User: The surface in question is a mixed patch of strands and loops, with acidic, aromatic and glycine-containing stretches, on a proteinase inhibitor I42 chagasin domain-containing protein from Pseudomonadota. The binder covering it is an antibody Fv. Here are the two starting sequences, numbered sequentially along each chain.
Target: MDSPSLSIRSTASKRELVFSQRQDERFHVELKGFEVSASTDVWAYTDAAGLNNLFQELGSLDKPWQGDRSWGAIEGDFSLSATCTSLGSVTFRVKIRGAQGAPEEWEVSAGLVIEFGQLEQIARSSNAFFCT
Starting binder, heavy chain then light chain: VH: QVQLQQSDAELVKPGASVKISCKASGYNVIRYAIHWVKQKPEQGLEWIGYIALINGKTKYNEKFKGKATLTADKSSSTAYMQLNSLTSEDSAVYFCKMGRFQYWGQGTTLTVSS VL: DIVMTQSQKFMSTSLGNRVSVTCKASQNVYNFLAWFQQKPGQSPKTLIYSASIRFSGVPDRFTGSGSGTDFTLTINNVQSEDLAEYFCQQIYRPPYTFGGGTKLEIK
What does each chain cover?

Expert: The heavy chain faces most of the acidic and aromatic part. Its Y50 hydrogen-bonds to target E25 and to the backbone of T46 and rests against Y45, K59 forms salt bridges with target D24 and E25, and R100 does the same with E75 and D77. The light chain covers target R26 and D41 with F32, W43 with Y96, and the loop around A99 to A102 with Y49, F55 and S56. All of this, structures and outcomes alike, is computed; nothing here has been measured in a laboratory.

User: Trial 1 joins two mutations, heavy-chain R31K + light-chain R93S. How is predicted binding affected?

Expert: Positively, and by a large margin, so both mutations enter the baseline. Heavy-chain position 31, in the first CDR loop, has a positive charge near target R97 before and after. Light-chain R93, in the third loop, has only a marginal contact with target Q23, and S93 has none. Elsewhere, light-chain Y49 gains a hydrogen bond to the backbone of target Q100 and I91 now rests against W43, while heavy-chain Q102 loses its packing on Q100. These changes don't clearly account for so large a gain, and the two mutations aren't separated.

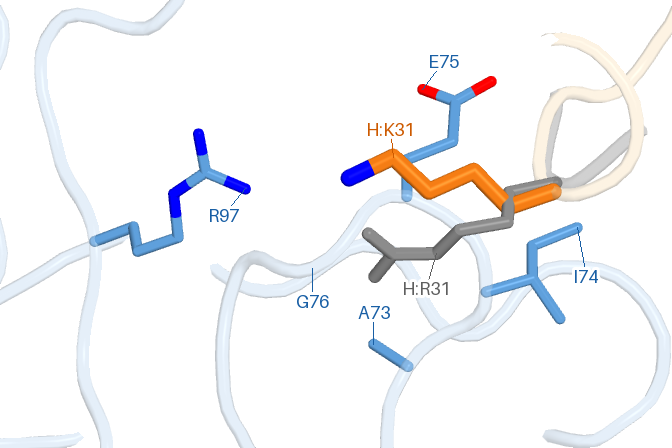
Close-up of heavy-chain R31K, with the old side chain in gray, the new one in orange and target residues A73, I74, E75, G76 and R97 in blue. Only one of the repeated predictions is pictured each time, with dashes for its possible hydrogen bonds; the text follows the consensus of the predictions, so the two can differ.

User: Trial 2 is heavy-chain Y50M + light-chain F55E. What would you expect if they were applied to the baseline and modelled against the target?

Expert: Expect much weaker binding, by the prediction; the baseline stays. Y50, in the second heavy-chain loop, hydrogen-bonds to target E25 and the T46 backbone and also covers Y45. Light-chain F55 sits against target G101. With both changed, the model finds no reliable arrangement of the two proteins, so there are no new contacts to read. A plausible factor is that methionine can't replace tyrosine's hydrogen bonds, but the added light-chain charge may matter too.

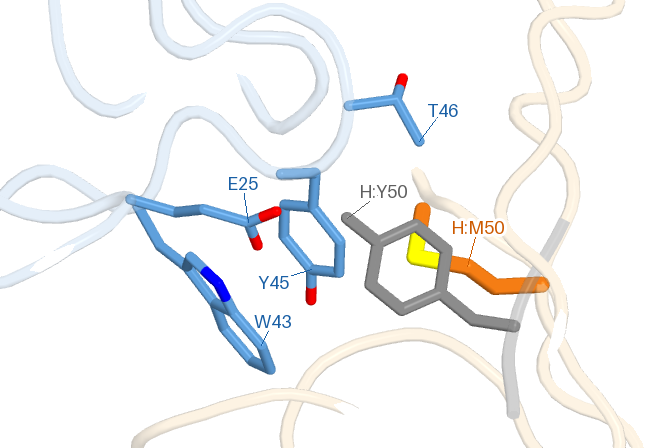
Close-up of heavy-chain Y50M beside target residues E25, W43, Y45 and T46.

User: Trial 3 is heavy-chain Y50R + light-chain Y92D. Does the pair weaken predicted binding?

Expert: Yes, it does, severely, and neither mutation is kept. The heavy-chain side loses the same Y50 contacts with target E25, Y45 and T46. On the light chain, Y92 in the third loop touches target Q23 and hydrogen-bonds to it. Again the modelled complex can't be placed with confidence. Arginine has the right charge for E25, so attraction alone is apparently not enough here, though D92 shares the blame.

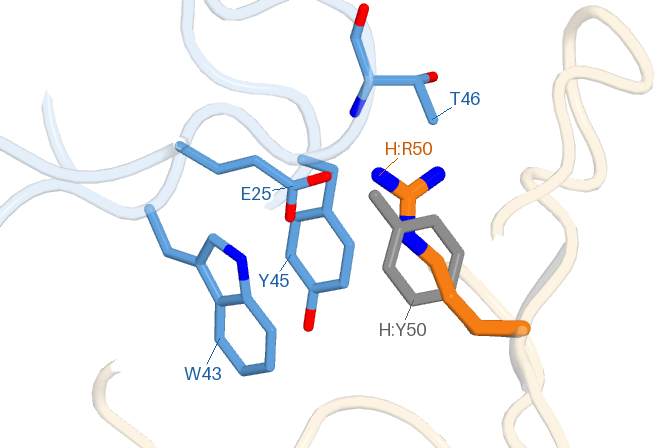
Close-up of heavy-chain Y50R, laid onto the earlier design's pose, with target residues E25, W43, Y45 and T46.

User: Trial 4 changes one residue, heavy-chain R100K, in the third CDR loop. Is the variant predicted to be a weaker or stronger partner for the target?

Expert: Stronger, it appears, and K100 joins the baseline. R100 rests against target W43 and forms salt bridges with E75 and D77. K100 keeps only the bridge to D77, while the backbone of heavy-chain K31 gains a hydrogen bond with the backbone of E75. The positive charge that suits this acidic spot is preserved, but the contacts don't explain why lysine does better than arginine.

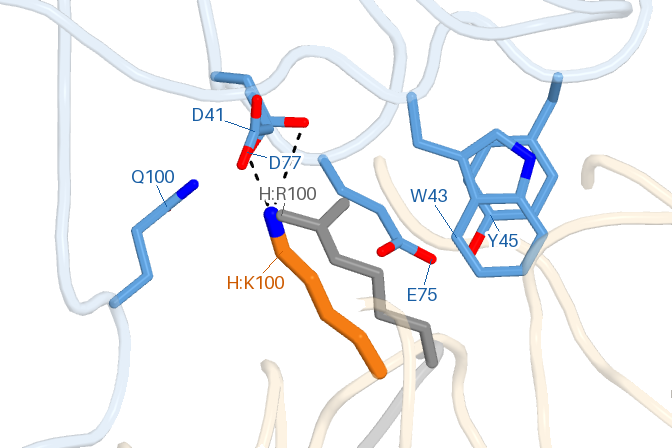
Close-up of heavy-chain R100K with target residues D41, W43, Y45, E75, D77 and Q100.

User: Trial 5 is light-chain F55Q, in the second CDR loop. Does this variant bind the target more tightly than the baseline does, by the prediction?

Expert: No, about as tightly, so the baseline keeps F55. The phenylalanine lies against target G101; glutamine makes only a marginal contact there. Light-chain Y49 picks up a hydrogen bond to the backbone of target A99, while heavy-chain F101 loses its contact with E75. Glycine offers no side chain to grip, which may be why giving up the aromatic ring costs little.

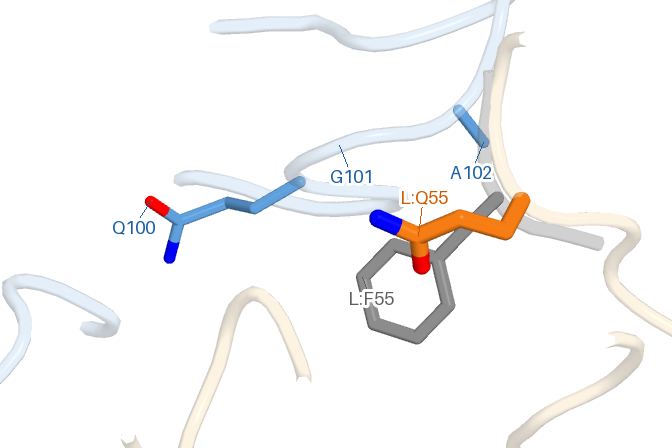
Close-up of light-chain F55Q with target residues Q100, G101 and A102.

User: Trial 6 is heavy-chain Y50N + light-chain I53E. How is predicted binding affected?

Expert: Negatively, and heavily; the baseline is unchanged. Y50 gives up its contacts with target E25, Y45 and T46, and light-chain I53, in the second loop, gives up its packing on A99. The model no longer settles on a binding arrangement. Asparagine is polar but much smaller than tyrosine, so it probably can't span the same contacts. Placing a charge where isoleucine met alanine could also hurt, and this trial can't divide the damage.

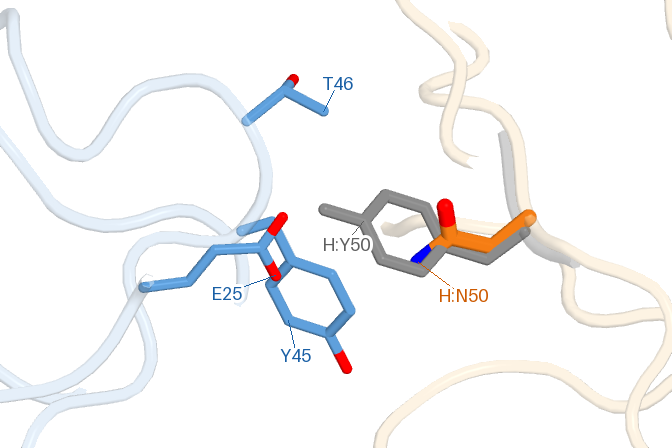
Close-up of heavy-chain Y50N, laid onto the earlier design's pose, with target residues E25, Y45 and T46.

User: Trial 7 is heavy-chain K59Y + G99V. What would you expect if both were applied to the baseline and modelled against the target?

Expert: Expect weaker binding, according to the prediction, and no change of baseline. K59, in the second loop, forms salt bridges with target D24 and E25; Y59 rests against T46 instead. G99, in the third loop, is at the edge of Y45 and E75, whereas V99 meets W43. The whole binder also moves: Y50 loses its hydrogen bond to E25 and H35 leaves W43. Losing a positive charge opposite two acids is a likely contributor, but G99V isn't ruled out.

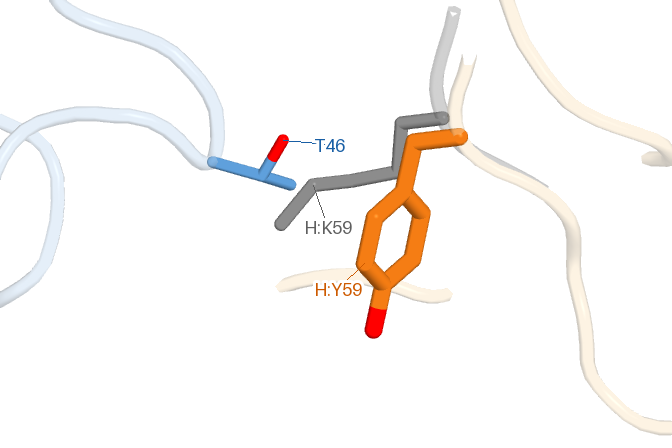
Close-up of heavy-chain K59Y beside target residue T46, with the old binder laid onto the new pose.

User: Trial 8 is light-chain Y92L, in the third CDR loop. Does it weaken predicted binding?

Expert: No, binding looks essentially unaffected, and the baseline keeps Y92. In the current baseline the tyrosine packs against target Q23 without a hydrogen bond, and leucine does the same. The backbone hydrogen bond between heavy-chain K31 and target E75 disappears, with little apparent cost. A greasy side chain of fair size seems to be enough at this position.

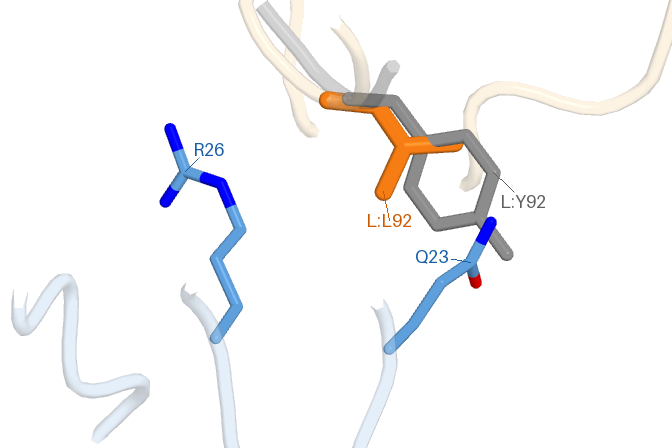
Close-up of light-chain Y92L with target residues Q23 and R26.

User: Trial 9 is heavy-chain A33K + I54M. Is the variant predicted to be a weaker or stronger partner for the target?

Expert: Weaker, it appears, by a wide margin, so the baseline stands. A33, in the first loop, touches target Y45, and its backbone hydrogen-bonds to E75. I54, in the second loop, only grazes I74. The variant yields no dependable modelled complex. Lysine is far bulkier than alanine, so crowding beside Y45 is a reasonable suspicion, although I54M came along with it.

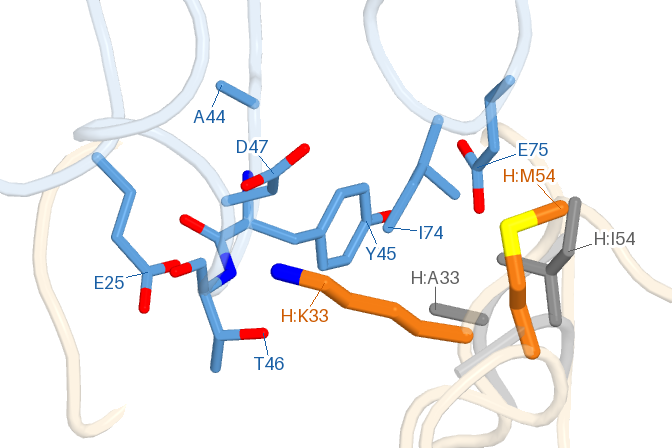
Close-up of heavy-chain A33K and I54M, laid onto the earlier design's pose, with target residues E25, A44, Y45, T46, D47, I74 and E75.

User: Trial 10 is heavy-chain K59Y + light-chain I91D. Does this variant bind the target more tightly than the baseline does, by the prediction?

Expert: No, less tightly, and neither mutation is carried forward. Heavy-chain Y59 again swaps the salt bridges with target D24 and E25 for contact with T46. Light-chain D91 keeps the backbone hydrogen bond to R26 and the contact with W43, and adds a salt bridge with R26. The binder shifts, and heavy-chain Y50 again loses its bond to E25. The new salt bridge evidently doesn't make up for the combined losses; K59Y is common to both this trial and trial 7.

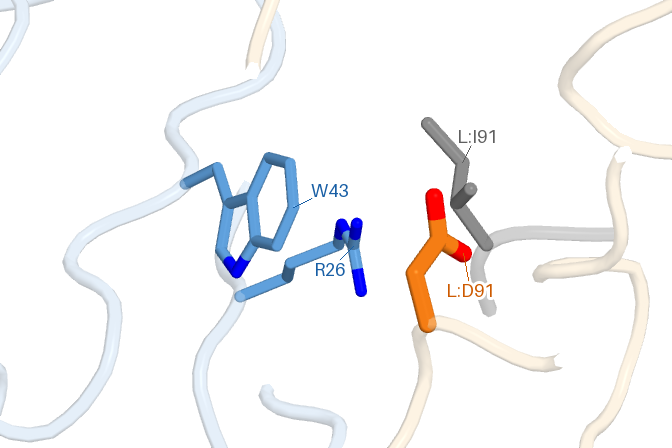
Close-up of light-chain I91D with target residues R26 and W43.

User: Trial 11 is heavy-chain F101Y + light-chain Y49I. How is predicted binding affected?

Expert: It isn't, really, so the baseline stays as it is. F101, in the third heavy-chain loop, lies against target E75 and Q100, while Y101 has no lasting contact. Light-chain Y49, a framework residue, contacts A99 and hydrogen-bonds to the Q100 backbone; I49 keeps only the A99 contact. The backbone of heavy-chain K100 gains a hydrogen bond to E75, which may offset part of the loss.

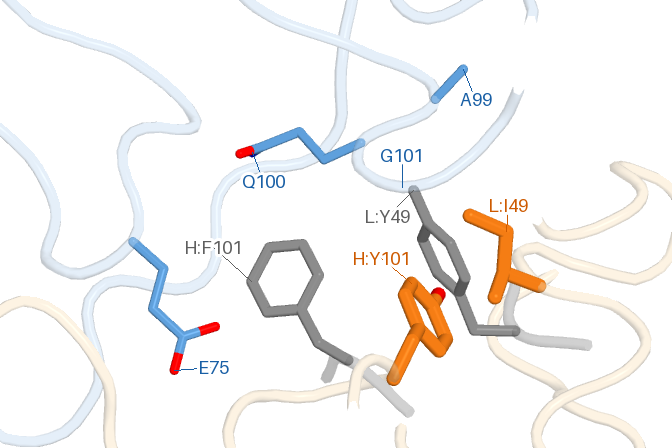
Close-up of light-chain Y49I and heavy-chain F101Y with target residues E75, A99, Q100 and G101.

User: Trial 12 is heavy-chain Y50R + light-chain I91Y. What would you expect if both were applied to the baseline and modelled against the target?

Expert: Expect far weaker binding, by the prediction; the baseline holds. This time the contacts can be read. R50 forms a salt bridge with target E25 and still touches Y45, but its contacts with T46 are gone. Light-chain Y91 keeps the backbone hydrogen bond to R26 and leaves W43 for R26. The backbone hydrogen bonds from heavy-chain K31 and A33 to E75 also vanish. So a charge match with E25 apparently doesn't replace what tyrosine does, with the caveat that I91Y is present too.

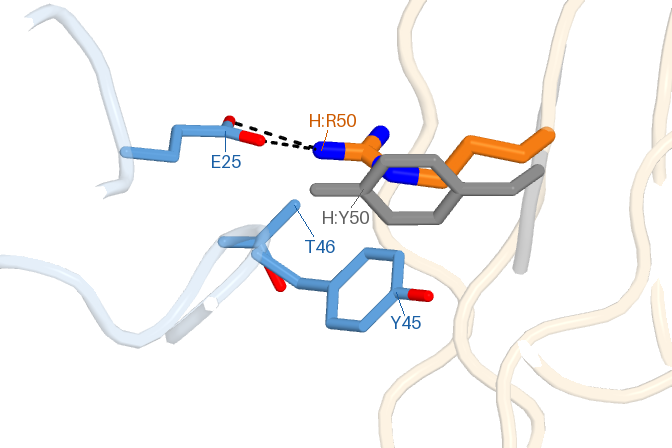
Close-up of heavy-chain Y50R with target residues E25, Y45 and T46.

User: Trial 13 is light-chain F55N. Does it weaken predicted binding?

Expert: No, binding looks roughly unchanged, and F55 remains in the baseline. As with glutamine, asparagine makes only slight contact with target G101 where phenylalanine rested against it. Light-chain Y49 gains a hydrogen bond to the A99 backbone and P94 meets D24, while heavy-chain F101 lets go of E75 and Q100. Small polar residues seem tolerable beside this glycine, without improving on the aromatic one.

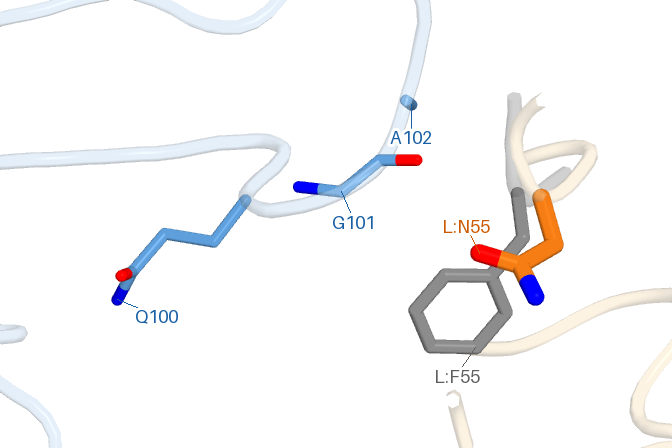
Close-up of light-chain F55N with target residues Q100, G101 and A102.

User: Trial 14 is heavy-chain A33G + Y50R. Is the variant predicted to be a weaker or stronger partner for the target?

Expert: Weaker, it appears, and by a lot; the baseline is kept. A33's contact with target Y45 and its backbone hydrogen bond to E75 are both lost, along with Y50's contacts to E25, Y45 and T46, because the model can't place the binder reliably. Arginine lacks tyrosine's aromatic ring, a likely handicap beside Y45, but removing the methyl group of A33 may add to the harm.

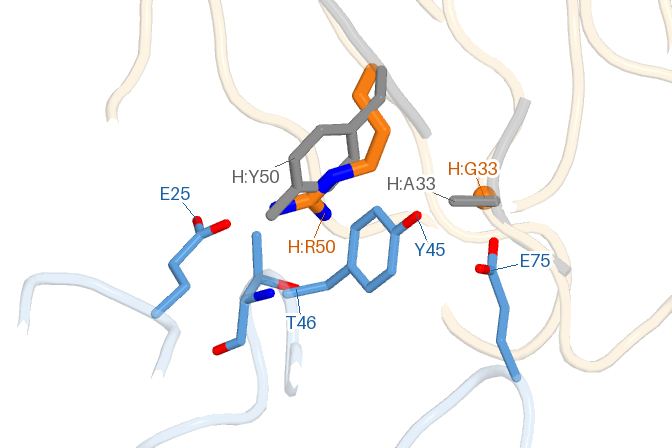
Close-up of heavy-chain Y50R and A33G, laid onto the earlier design's pose, with target residues E25, Y45, T46 and E75.

User: Trial 15 is heavy-chain A52L + light-chain Y30R. Does this variant bind the target more tightly than the baseline does, by the prediction?

Expert: Yes, more tightly, and both mutations enter the baseline. Heavy-chain A52, in the second loop, only skims target I74, while L52 rests against Y45. Light-chain Y30, in the first loop, has no lasting contact; R30 hydrogen-bonds to Q21 and forms a salt bridge with D41. Added greasy contact on an aromatic residue and an opposite charge facing an acid both fit the gain, though their shares are unknown.

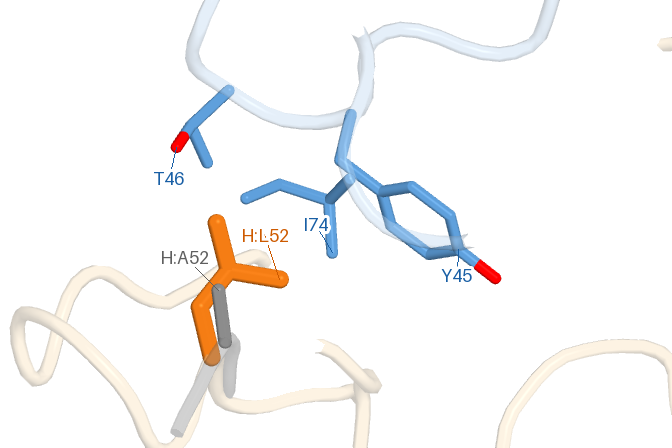
Close-up of heavy-chain A52L with target residues Y45, T46 and I74.

User: Trial 16 is heavy-chain F101H + light-chain I91L. How is predicted binding affected?

Expert: Hardly at all, so the baseline is unchanged. F101 rests on target E75 and Q100, and H101 loses both contacts. Light-chain position 91 hydrogen-bonds to R26 through its backbone, and leucine, similar in size and greasiness to isoleucine, preserves that. The missing F101 contacts again seem to carry little predicted cost.

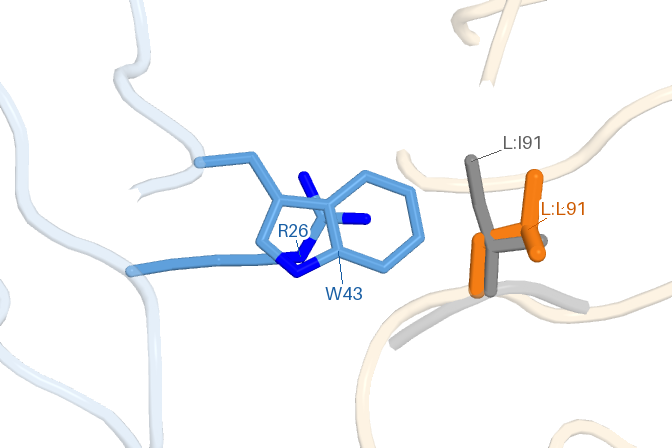
Close-up of light-chain I91L with target residues R26 and W43.

User: Trial 17 is heavy-chain G99K, in the third CDR loop. What would you expect if it were applied to the baseline and modelled against the target?

Expert: Expect roughly unchanged binding, by the prediction, and the baseline keeps G99. Glycine makes only fringe contact with target Y45 and E75, and lysine makes none that lasts, despite the acid nearby. Heavy-chain F101 gains contact with W43. With so little at stake at position 99 itself, a neutral result is unsurprising.

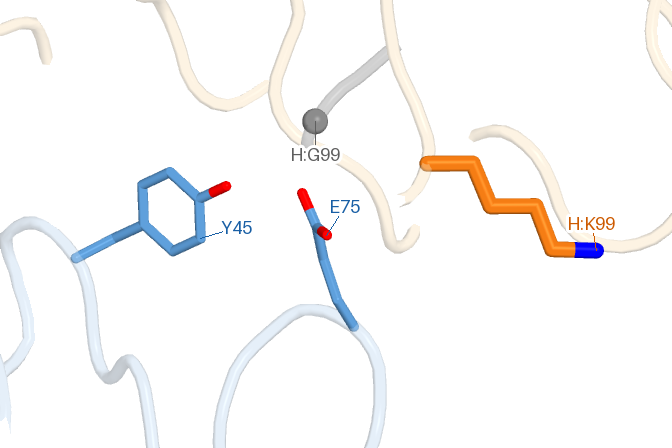
Close-up of heavy-chain G99K with target residues Y45 and E75.

User: Which design stands as the overall best?

Expert: The baseline set in trial 15, predicted to bind far more strongly than the start. It carries heavy-chain R31K, A52L and R100K with light-chain Y30R and R93S.
Best design, heavy chain then light chain: VH: QVQLQQSDAELVKPGASVKISCKASGYNVIKYAIHWVKQKPEQGLEWIGYILLINGKTKYNEKFKGKATLTADKSSSTAYMQLNSLTSEDSAVYFCKMGKFQYWGQGTTLTVSS VL: DIVMTQSQKFMSTSLGNRVSVTCKASQNVRNFLAWFQQKPGQSPKTLIYSASIRFSGVPDRFTGSGSGTDFTLTINNVQSEDLAEYFCQQIYSPPYTFGGGTKLEIK

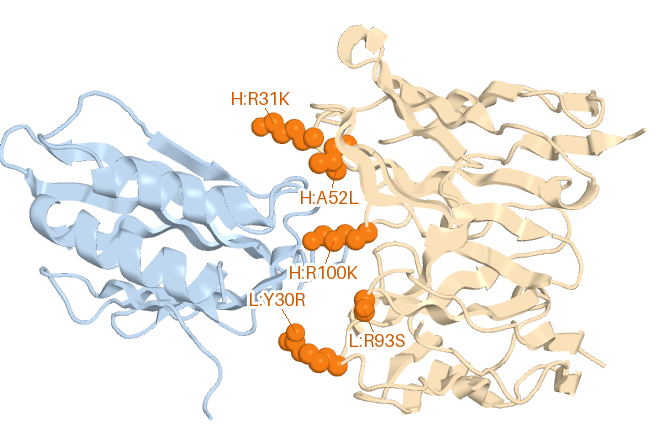
The whole final complex, with the target in pale blue, the binder in pale orange and the side chains that differ from the start as orange spheres.

User: So what does this target want from a binder?

Expert: Above all, the predictions favor keeping tyrosine at heavy-chain position 50, where it both hydrogen-bonds to target E25 and T46 and covers Y45. Every trial replacing it, with methionine, asparagine or arginine, fares far worse, though always alongside another mutation. Next come positive charges facing the target's acids: lysine at heavy-chain 59 for D24 and E25, lysine at heavy-chain 100 for D77, and probably arginine at light-chain 30 for D41. Of these, only the lysine at 100 is tested alone, and it replaces another positive residue.

Around target Y45, the predictions favor a small alanine at heavy-chain 33 and a greasy leucine at 52, again with the doubt that comes from paired mutations. At light-chain 91, isoleucine or leucine looks suitable, while aspartate and tyrosine appear only in losing pairs.

Other positions are forgiving. Light-chain 55 accepts glutamine or asparagine, light-chain 92 accepts leucine, and heavy-chain 99 accepts lysine. Heavy-chain 101 tolerates tyrosine or histidine in the pairs tried. What to avoid is trading Y50 for a simple charge match, removing the lysine at 59, or placing acids at light-chain 53, 55 or 92, where they occur only in pairs that fail badly and whose own effect remains unsettled.